# Tuning a minibinder against EngB

The target is the probable GTP-binding protein EngB from Syntrophomonas wolfei subsp. wolfei.

Target sequence: MELKIKKAELEGIYVDINQLPVGNIPEIALAGRSNVGKSSLINKICNRKNLAKSSSTPGKTRTINYYLINDQWFMVDLPGYGYARVSREEKARWKKMVEAYLSQREQLRGVIQLLDIRHEPGENDILMKDWLLHLQIPVLVVATKADKLSRGARMKHIAIIRKTLDLPEMPLVFSAQSGDGVEELKAALAELL

Starting binder: MDEEDEFEARVRAFYDAVMAGELTDEEARRILHRIFLRYPLAAYYDGEAADQYGALYRRFRPR

In silico complex, binder last:
């Protein structure tokens, strides 16, 4: 089954879970370290250049960003984990917001957890995956930036990722730069919806 | 005391007990699991205690 994305729009930028869209529209969220390539993935699969943007203002409040796809489902960009220069209060607010989102949002159909294919998963990646498993949320692991590795090196690295995260299946190999994995990712999204 | 302070104190005590050889592997796994459940999304914490927790988690997490 193939997902065709004909329309994608920024629906909203939210700082509190009480602001999120009301209703039962299905949601798929993206999780990962800051700078892992979440915006690039969103833009690539939506065939847009500038739909998803990283914050351009230092110190700006981190948000949950909603993208309405085909007027039918939301792609949800969660704040990244594992980055520096955040006040203790701001970090606590982000954690609480993401925690509430994952535990309370009934429309959530699954989480795409992004990892940079070049690196073994860190402790934060393992903790996030295990928390999603604890909550019984379907997780699709996507190894990004595959264009940075030869095809042979990709196989070695995804095997390490699979083992480290204790995954039942190989991670999906993806590159926003080359387009590798775009159709496979769309097919996987269709299965979660 | 906020949740992060509580997390840090519990992780420090756990880390010290492990380093002192005071726990069996099974005891360590049970303590780790309790911390994991009590402090959701510890992946978002940072600092020394968070680093210690990450190392303990990698060592003792269930397989």
């Amino acid at each position: 089954m193939e997902l065709k994305i004909k329309k994608a729009e920024l629906e909203g930028i939210y700082v509190d879970i009480n602001q999120l869209p009301v209703g039962n529209i299905p949601e798929i969220a993206l999780a990962g370290r800051s700078n892992v390539g979440k915006s690039s993935l969103i833009n690539k699969i939506c065939n847009r250049k500038n739909l998803a943007k990283s914050s351009s203002t230092p110190g700006k409040t981190r948000t949950i960003n909603y993208y309405l796809i085909n007027d039918q489902w939301f792609m949800v960009d969660l704040p990244g984990y594992g980055y520096a220069r955040v006040s203790r209060e701001e970090k606590a607010r982000w954690k609480k917001m993401v925690e509430a989102y994952l535990s309370q949002r009934e429309q959530l159909r699954g989480v795409i957890q992004l990892l940079d294919i070049r690196h073994e998963p860190g402790e934060n990646d393992i903790l996030m995956k295990d928390w999603l498993l604890h909550l019984q949320i379907p997780v699709l692991v996507v190894a990004t930036k595959a264009d940075k590795l030869s095809r042979g090196a990709r196989m070695k690295h995804i095997a390490i990722i699979r083992k480290t995260l204790d995954l039942p299946e190989m991670p999906l190999v993806f590159s926003a730069q080359s387009g590798d994995g775009v159709e496979e990712l769309k097919a996987a999204l269709a299965e979660l919806l | 005391m906020d949740e992060e302070d509580e997390f840090e104190a519990r992780v420090r005590a756990f880390y010290d007990a492990v380093m002192a050889g005071e726990l069996t592997d099974e005891e360590a796994r049970r303590i780790l699991h309790r911390i994991f459940l009590r402090y959701p999304l510890a992946a978002y914490y940072d600092g020394e205690a968070a680093d210690q927790y990450g190392a303990l988690y990698r060592r003792f997490r269930p397989r």

All structures and outcomes here are predictions from a structural model, plausible but not verified by measurement.

## Helix 1 and the central loop

Round 1. Introducing Glu4Leu and Phe14Leu into the binder lowers its predicted affinity for the target, so the starting design remains the incumbent. Glu4, in the binder's first helix, forms salt bridges with target Arg88 and Lys91. Leucine still rests against Arg88 but offers these charged residues nothing polar. Position 14 makes no lasting target contact with either side chain, though shrinking it could disturb the binder's own packing. Either replacement could be responsible.

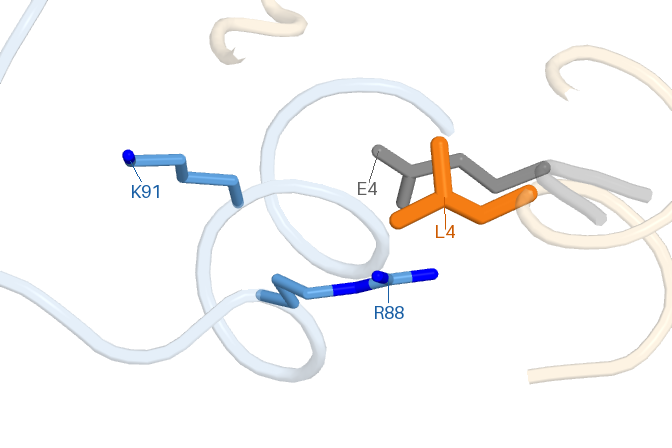
Binder replacement Glu4Leu near target Arg88 and Lys91, with the old side chain in gray, the new one in orange and target residues in blue. Here and below, any dashes link polar atoms that lie close in one sampled model; some don't hold up in repeat predictions, and the text doesn't count them.

Round 2. The Glu8Lys and Tyr44Arg variant is predicted to bind far worse, and the model cannot place it reliably on the target. In the incumbent, Glu8 pairs with target Arg88. Tyr44, in the binder's central loop, hydrogen bonds to the backbone of target Pro79 and lies against Gly80, Tyr81, Lys95, Val98 and Met128. Both replacements put positive charge near basic target residues, and one also removes a well-nested ring. Both look costly, but their effects can't be separated.

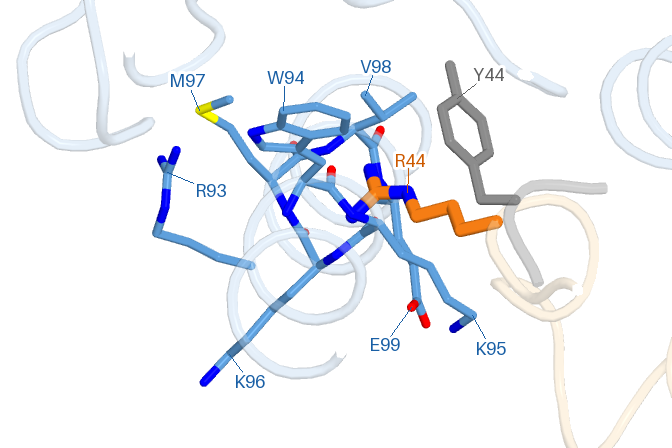
Tyr44Arg, with the variant laid onto the earlier design's pose, near target Trp94, Lys95 and Val98.

## Helices 2 and 3 and the tail

Round 3. Versus the incumbent, the Arg61Lys variant is expected to be an equally good binder, and it is not kept. Arg61, in the binder's tail, touches target Ile126, forms a salt bridge with Asp130 and hydrogen bonds to the Thr164 backbone, but also sits near the like-charged Lys129. Lysine retains only the Ile126 contact, and binder Arg58 loses its hydrogen bond to the backbone of target Pro121. These polar links seem to add little overall, perhaps because water competes for them.

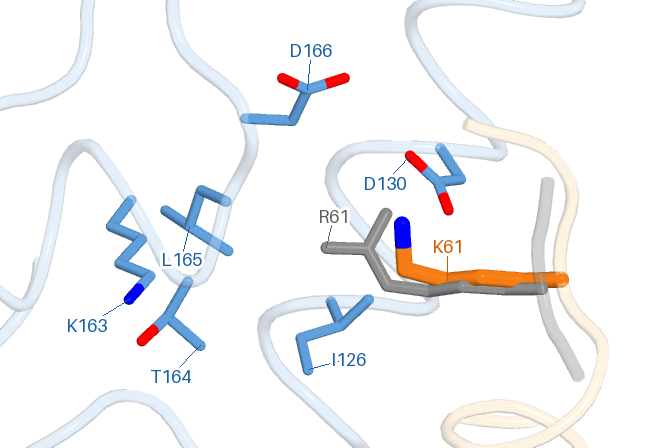
Arg61Lys near target Ile126, Asp130 and Thr164.

Round 4. Let's talk about Arg38Glu. It is predicted to help binding, and the variant becomes the incumbent. Neither side chain at this helix 2 position makes a persistent contact with the target, so contacts don't explain the gain. Reversing the charge might steady the binder's fold or improve long-range attraction to the target's basic patch, but both are guesses.

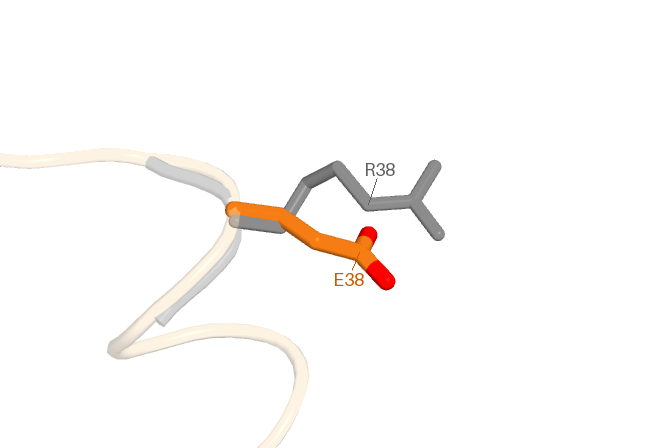
Arg38Glu, with no target residue close enough to be drawn.

Round 5. The predicted affinity of the Arg63Ser variant, set against the incumbent, comes out even, so Arg63 stays. The binder's terminal residue only grazes target Asp166, whether it is arginine or serine. Elsewhere, binder Glu3 is no longer close to the like-charged target Glu99, with no evident benefit. A chain end with so little contact probably has little to lose.

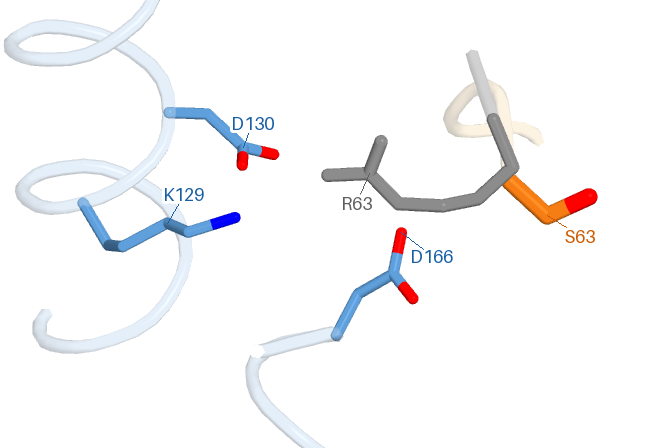
Arg63Ser near target Lys129, Asp130 and Asp166.

Round 6. Introducing Arg61Gln into the binder leaves its predicted affinity about where it was, and the incumbent stands. Glutamine gives up arginine's packing, salt bridge and hydrogen bond, and merely brushes target Asp130. It also removes the positive charge beside target Lys129, which may offset the losses. Together with the lysine result, this suggests that position 61 matters less than its contacts imply.

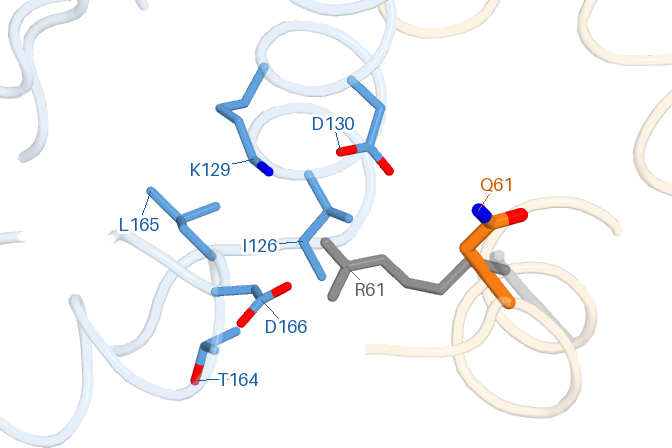
Arg61Gln near target Ile126, Lys129 and Asp130.

Round 7. The Gly54Thr variant is predicted to bind worse and is dropped. Gly54, in the binder's third helix, hardly reaches target Glu123, whereas threonine presses against it. Binder Ala43 gains contact with target Tyr81, while binder Arg58 loses its hydrogen bond to target Pro121. That bond also vanishes harmlessly in round 3, so it is a weak explanation. More plausibly, a beta-branched side chain crowds a close approach or fits the helix poorly.

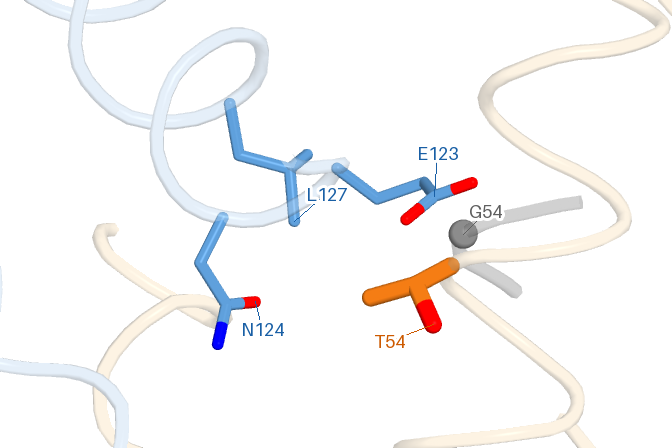
Gly54Thr near target Glu123, Asn124 and Leu127.

## The central loop

Round 8. Versus the incumbent, the Leu41Asp and Asp46Glu variant is modelled as a much weaker binder, with no trustworthy bound structure, and it is discarded. Binder Leu41 normally sits among target Val98, Leu102, Met128 and Trp131, flanked by Lys95 and Glu99. Aspartate would bury a charge in that greasy pocket, next to an acidic residue. Binder Asp46 pairs with target Lys91, and glutamate preserves its charge. Chemistry points to Leu41Asp, though this round alone can't establish that.

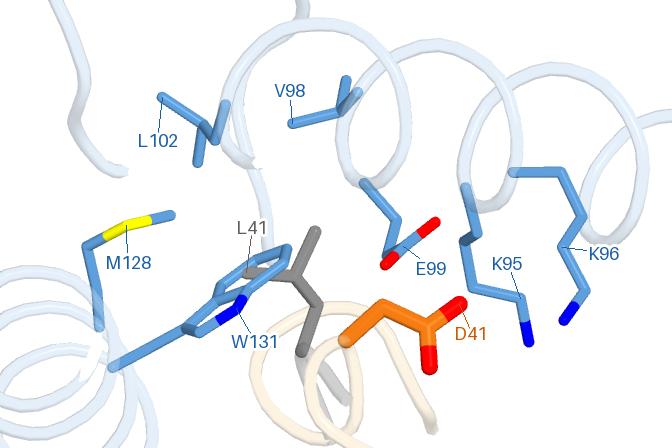
Leu41Asp among target Val98, Glu99, Leu102, Met128 and Trp131.

Round 9. Now for Ala43Leu. It is expected to help binding, and it joins Glu38 in the new incumbent. Alanine in this loop position touches only target Asn124, to which it also makes a backbone hydrogen bond. Leucine keeps both interactions and reaches target Tyr81, Leu127 and Met128. Around it, binder Phe36 picks up target Leu127, while binder Leu41 and Tyr44 lose contact with target Lys95 and Gly80, respectively. The likely gain comes from filling hydrophobic space that alanine leaves open.

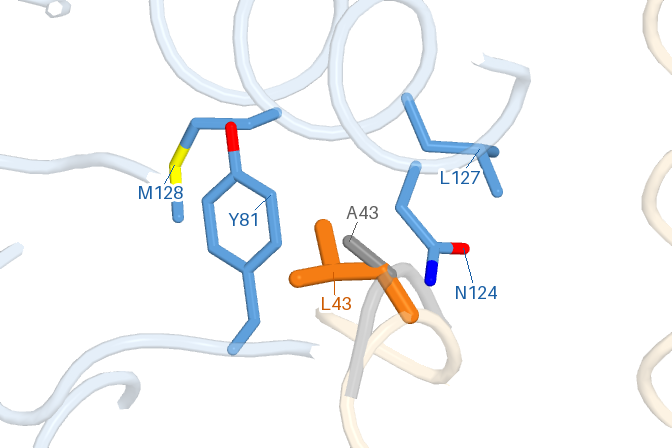
Ala43Leu among target Tyr81, Asn124, Leu127 and Met128.

## The acidic face of helix 1

Round 10. The modelled affinity of the Glu3Ala variant comes out behind the incumbent's, so Glu3 stays. This binder glutamate forms a salt bridge with target Lys95, and alanine makes no lasting contact. Losing that pair is the simplest explanation. It may matter because Glu3 is the only acid in helix 1 paired with Lys95, while several share target Arg88.

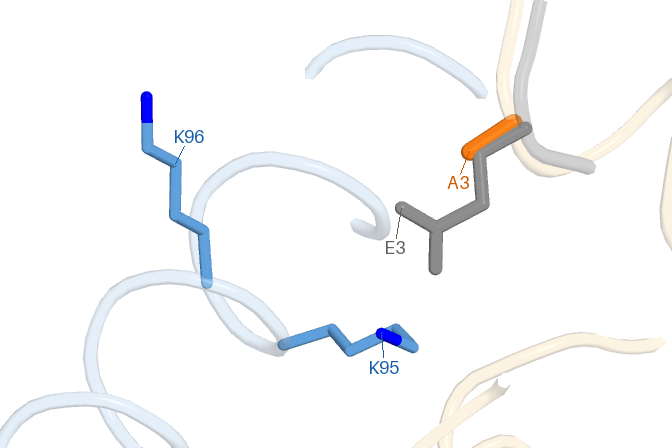
Glu3Ala near target Lys95 and Lys96.

Round 11. Introducing Glu4Gln and Asp5Glu into the binder keeps its predicted affinity about the same, and neither is adopted here. In the incumbent, both positions form salt bridges with target Arg88. Gln4 loses its bridge but still leans on the arginine, and Glu5 keeps the pairing that aspartate had. With binder Asp2 and Glu8 also serving Arg88, the charge at position 4 may be redundant.

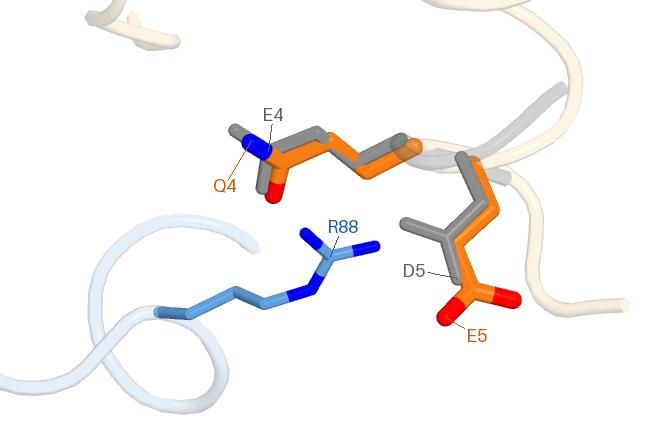
Glu4Gln and Asp5Glu beside target Arg88.

## The central loop and helix 3

Round 12. The Leu43Phe and Tyr45Trp variant is expected to bind worse, leaving the incumbent in place. Phe43 touches the same target residues as leucine but loses the backbone hydrogen bond to Asn124. Trp45 leaves target Lys95, where tyrosine rests, for Val86, Lys91 and Trp94. The larger rings may push the binder's loop out of position, although neither can be blamed individually.

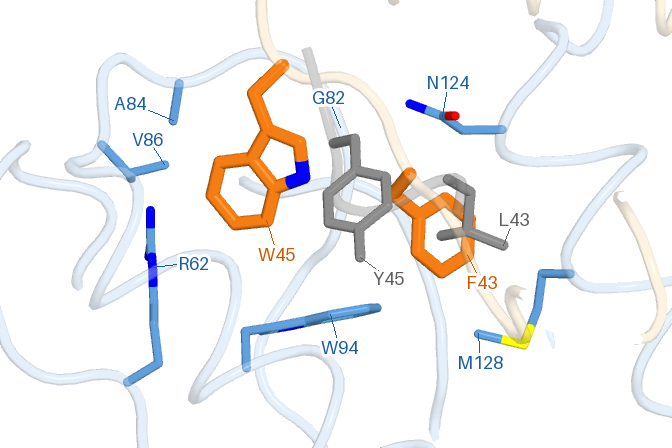
Leu43Phe and Tyr45Trp near target Val86, Trp94, Asn124 and Met128.

Round 13. Versus the incumbent, the Tyr57Leu variant is predicted to be the weaker binder by a wide margin, and it is set aside. Tyr57, in the binder's third helix, lies across target Ile126, Leu127 and Asp130 and hydrogen bonds to Asp130. Leucine reaches only Leu127, and neighboring binder Arg58 loses its salt bridge to target Glu120. This partly greasy, partly charged surface appears to suit a broad ring with a polar tip.

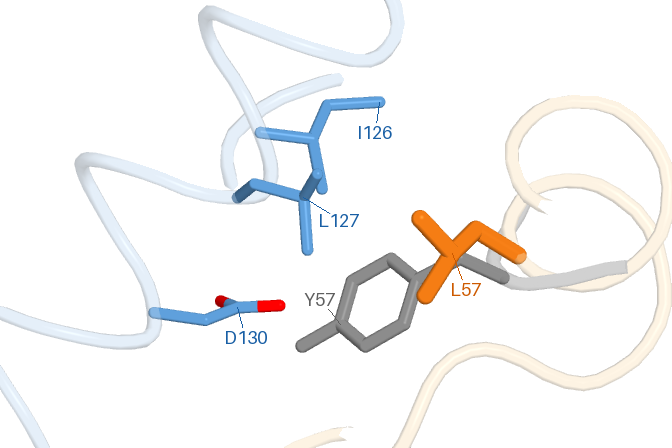
Tyr57Leu against target Ile126, Leu127 and Asp130.

Round 14. Let's talk about Asp46Glu on its own. It makes no appreciable difference to predicted binding, so Asp46 stays. Both acids at this binder loop position lie against target Lys91 and form a salt bridge with it, the flexible lysine presumably accommodating the extra length. Although the incumbent has changed since round 8, this makes Leu41Asp the likely cause of that collapse.

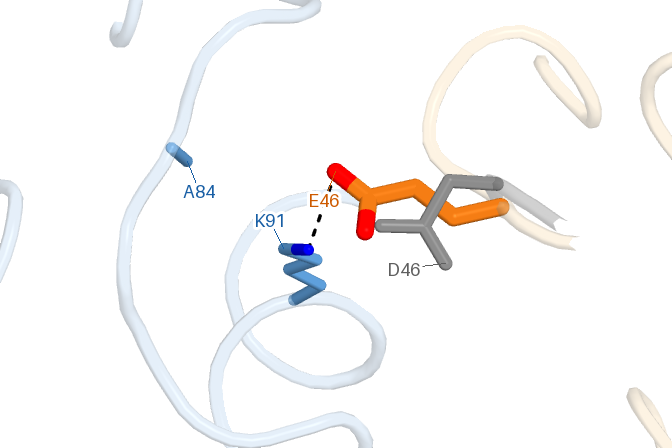
Asp46Glu near target Ala84 and Lys91.

## Helices 1 and 2

Round 15. The computed affinity of the Glu4Gln and His33Tyr variant comes out ahead, and both replacements enter the incumbent. Gln4 again rests on target Arg88 without a salt bridge. In the binder's second helix, His33 has no steady target contact, and tyrosine just skims target His134. The even result in round 11 hints that Tyr33 supplies the gain, but neither replacement is tested alone, and so faint a contact explains little.

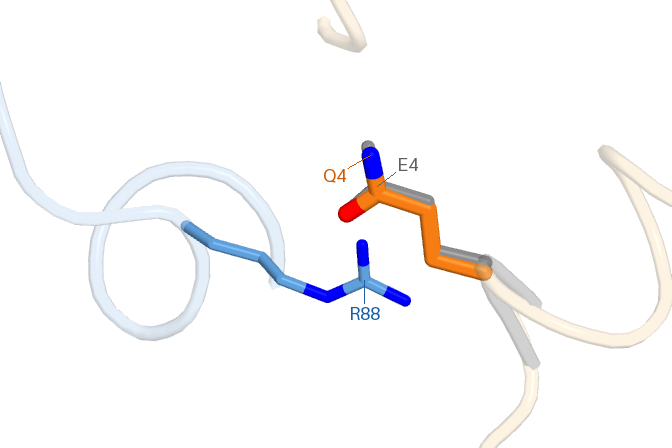
Glu4Gln beside target Arg88.

Round 16. Introducing Asp2Trp and Tyr33Lys into the binder sharply lowers its predicted affinity, and the incumbent holds. Near the start of the binder, Trp2 trades aspartate's salt bridge with target Arg88 for packing against target Glu89. Lys33 loses tyrosine's light touch on target His134. A bulky ring may be a poor substitute for an acid on this charged surface, and lysine may undo whatever Tyr33 provides, but their shares are unknown.

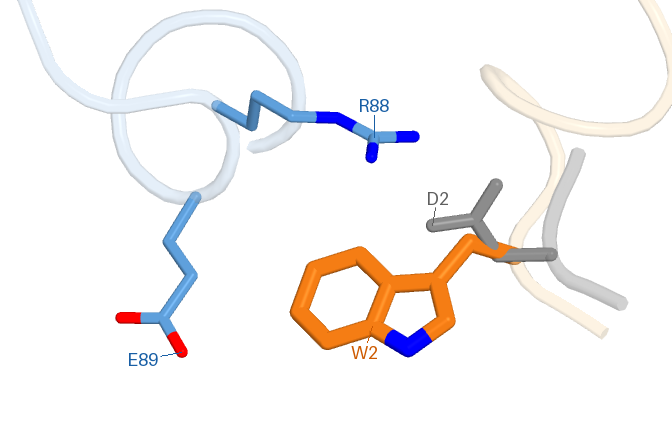
Asp2Trp near target Arg88 and Glu89.

## The whole interface

The best design overall comes from round 15 and carries Glu4Gln, His33Tyr, Arg38Glu and Ala43Leu. It is predicted to bind far better than the starting design, and its interface is modelled with confidence.

Final binder: MDEQDEFEARVRAFYDAVMAGELTDEEARRILYRIFLEYPLALYYDGEAADQYGALYRRFRPR

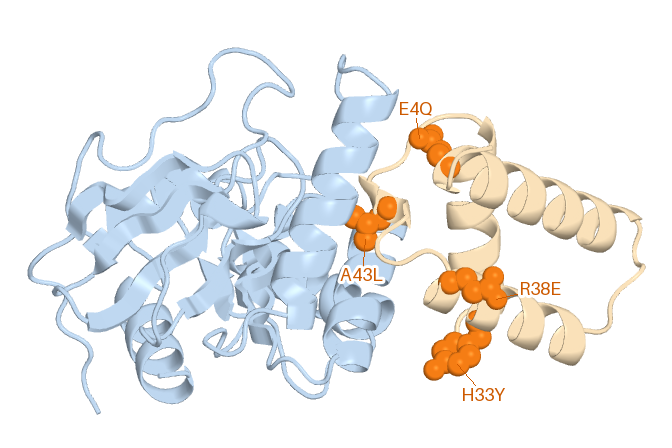
The whole final complex, with the target in pale blue, the binder in pale orange and side chains that differ from the start as orange spheres.

The predictions favor a hydrophobic central loop on the binder, with Leu41 against target Val98, Met128 and Trp131, and Leu43 against target Tyr81, Leu127 and Met128. Binder Tyr44 lies alongside and hydrogen bonds to the target backbone, though it is only tested in a pair. In helix 3, the model wants tyrosine at position 57 to cover target Ile126 and Leu127 and bond to Asp130. Binder Phe36, Leu37, Pro40, Tyr53 and Arg58 also make contact but are never varied.

Around that core, the predictions favor acids facing the target's basic residues: binder Glu3 for Lys95, either acid at position 46 for Lys91, and, less certainly, acids at positions 2, 5 and 8 for Arg88. Binder positions 4, 61 and 63 tolerate neutral polar side chains. Glu38 is favored, as is Tyr33 together with Gln4, for reasons the contacts leave open.

The model argues against charge at binder position 41, threonine in place of Gly54, leucine in place of Tyr57 and removal of the Glu3 side chain. Paired replacements also warn against positive charges at positions 8 and 44, larger rings at 43 and 45, leucines at 4 and 14, and Trp2 combined with Lys33.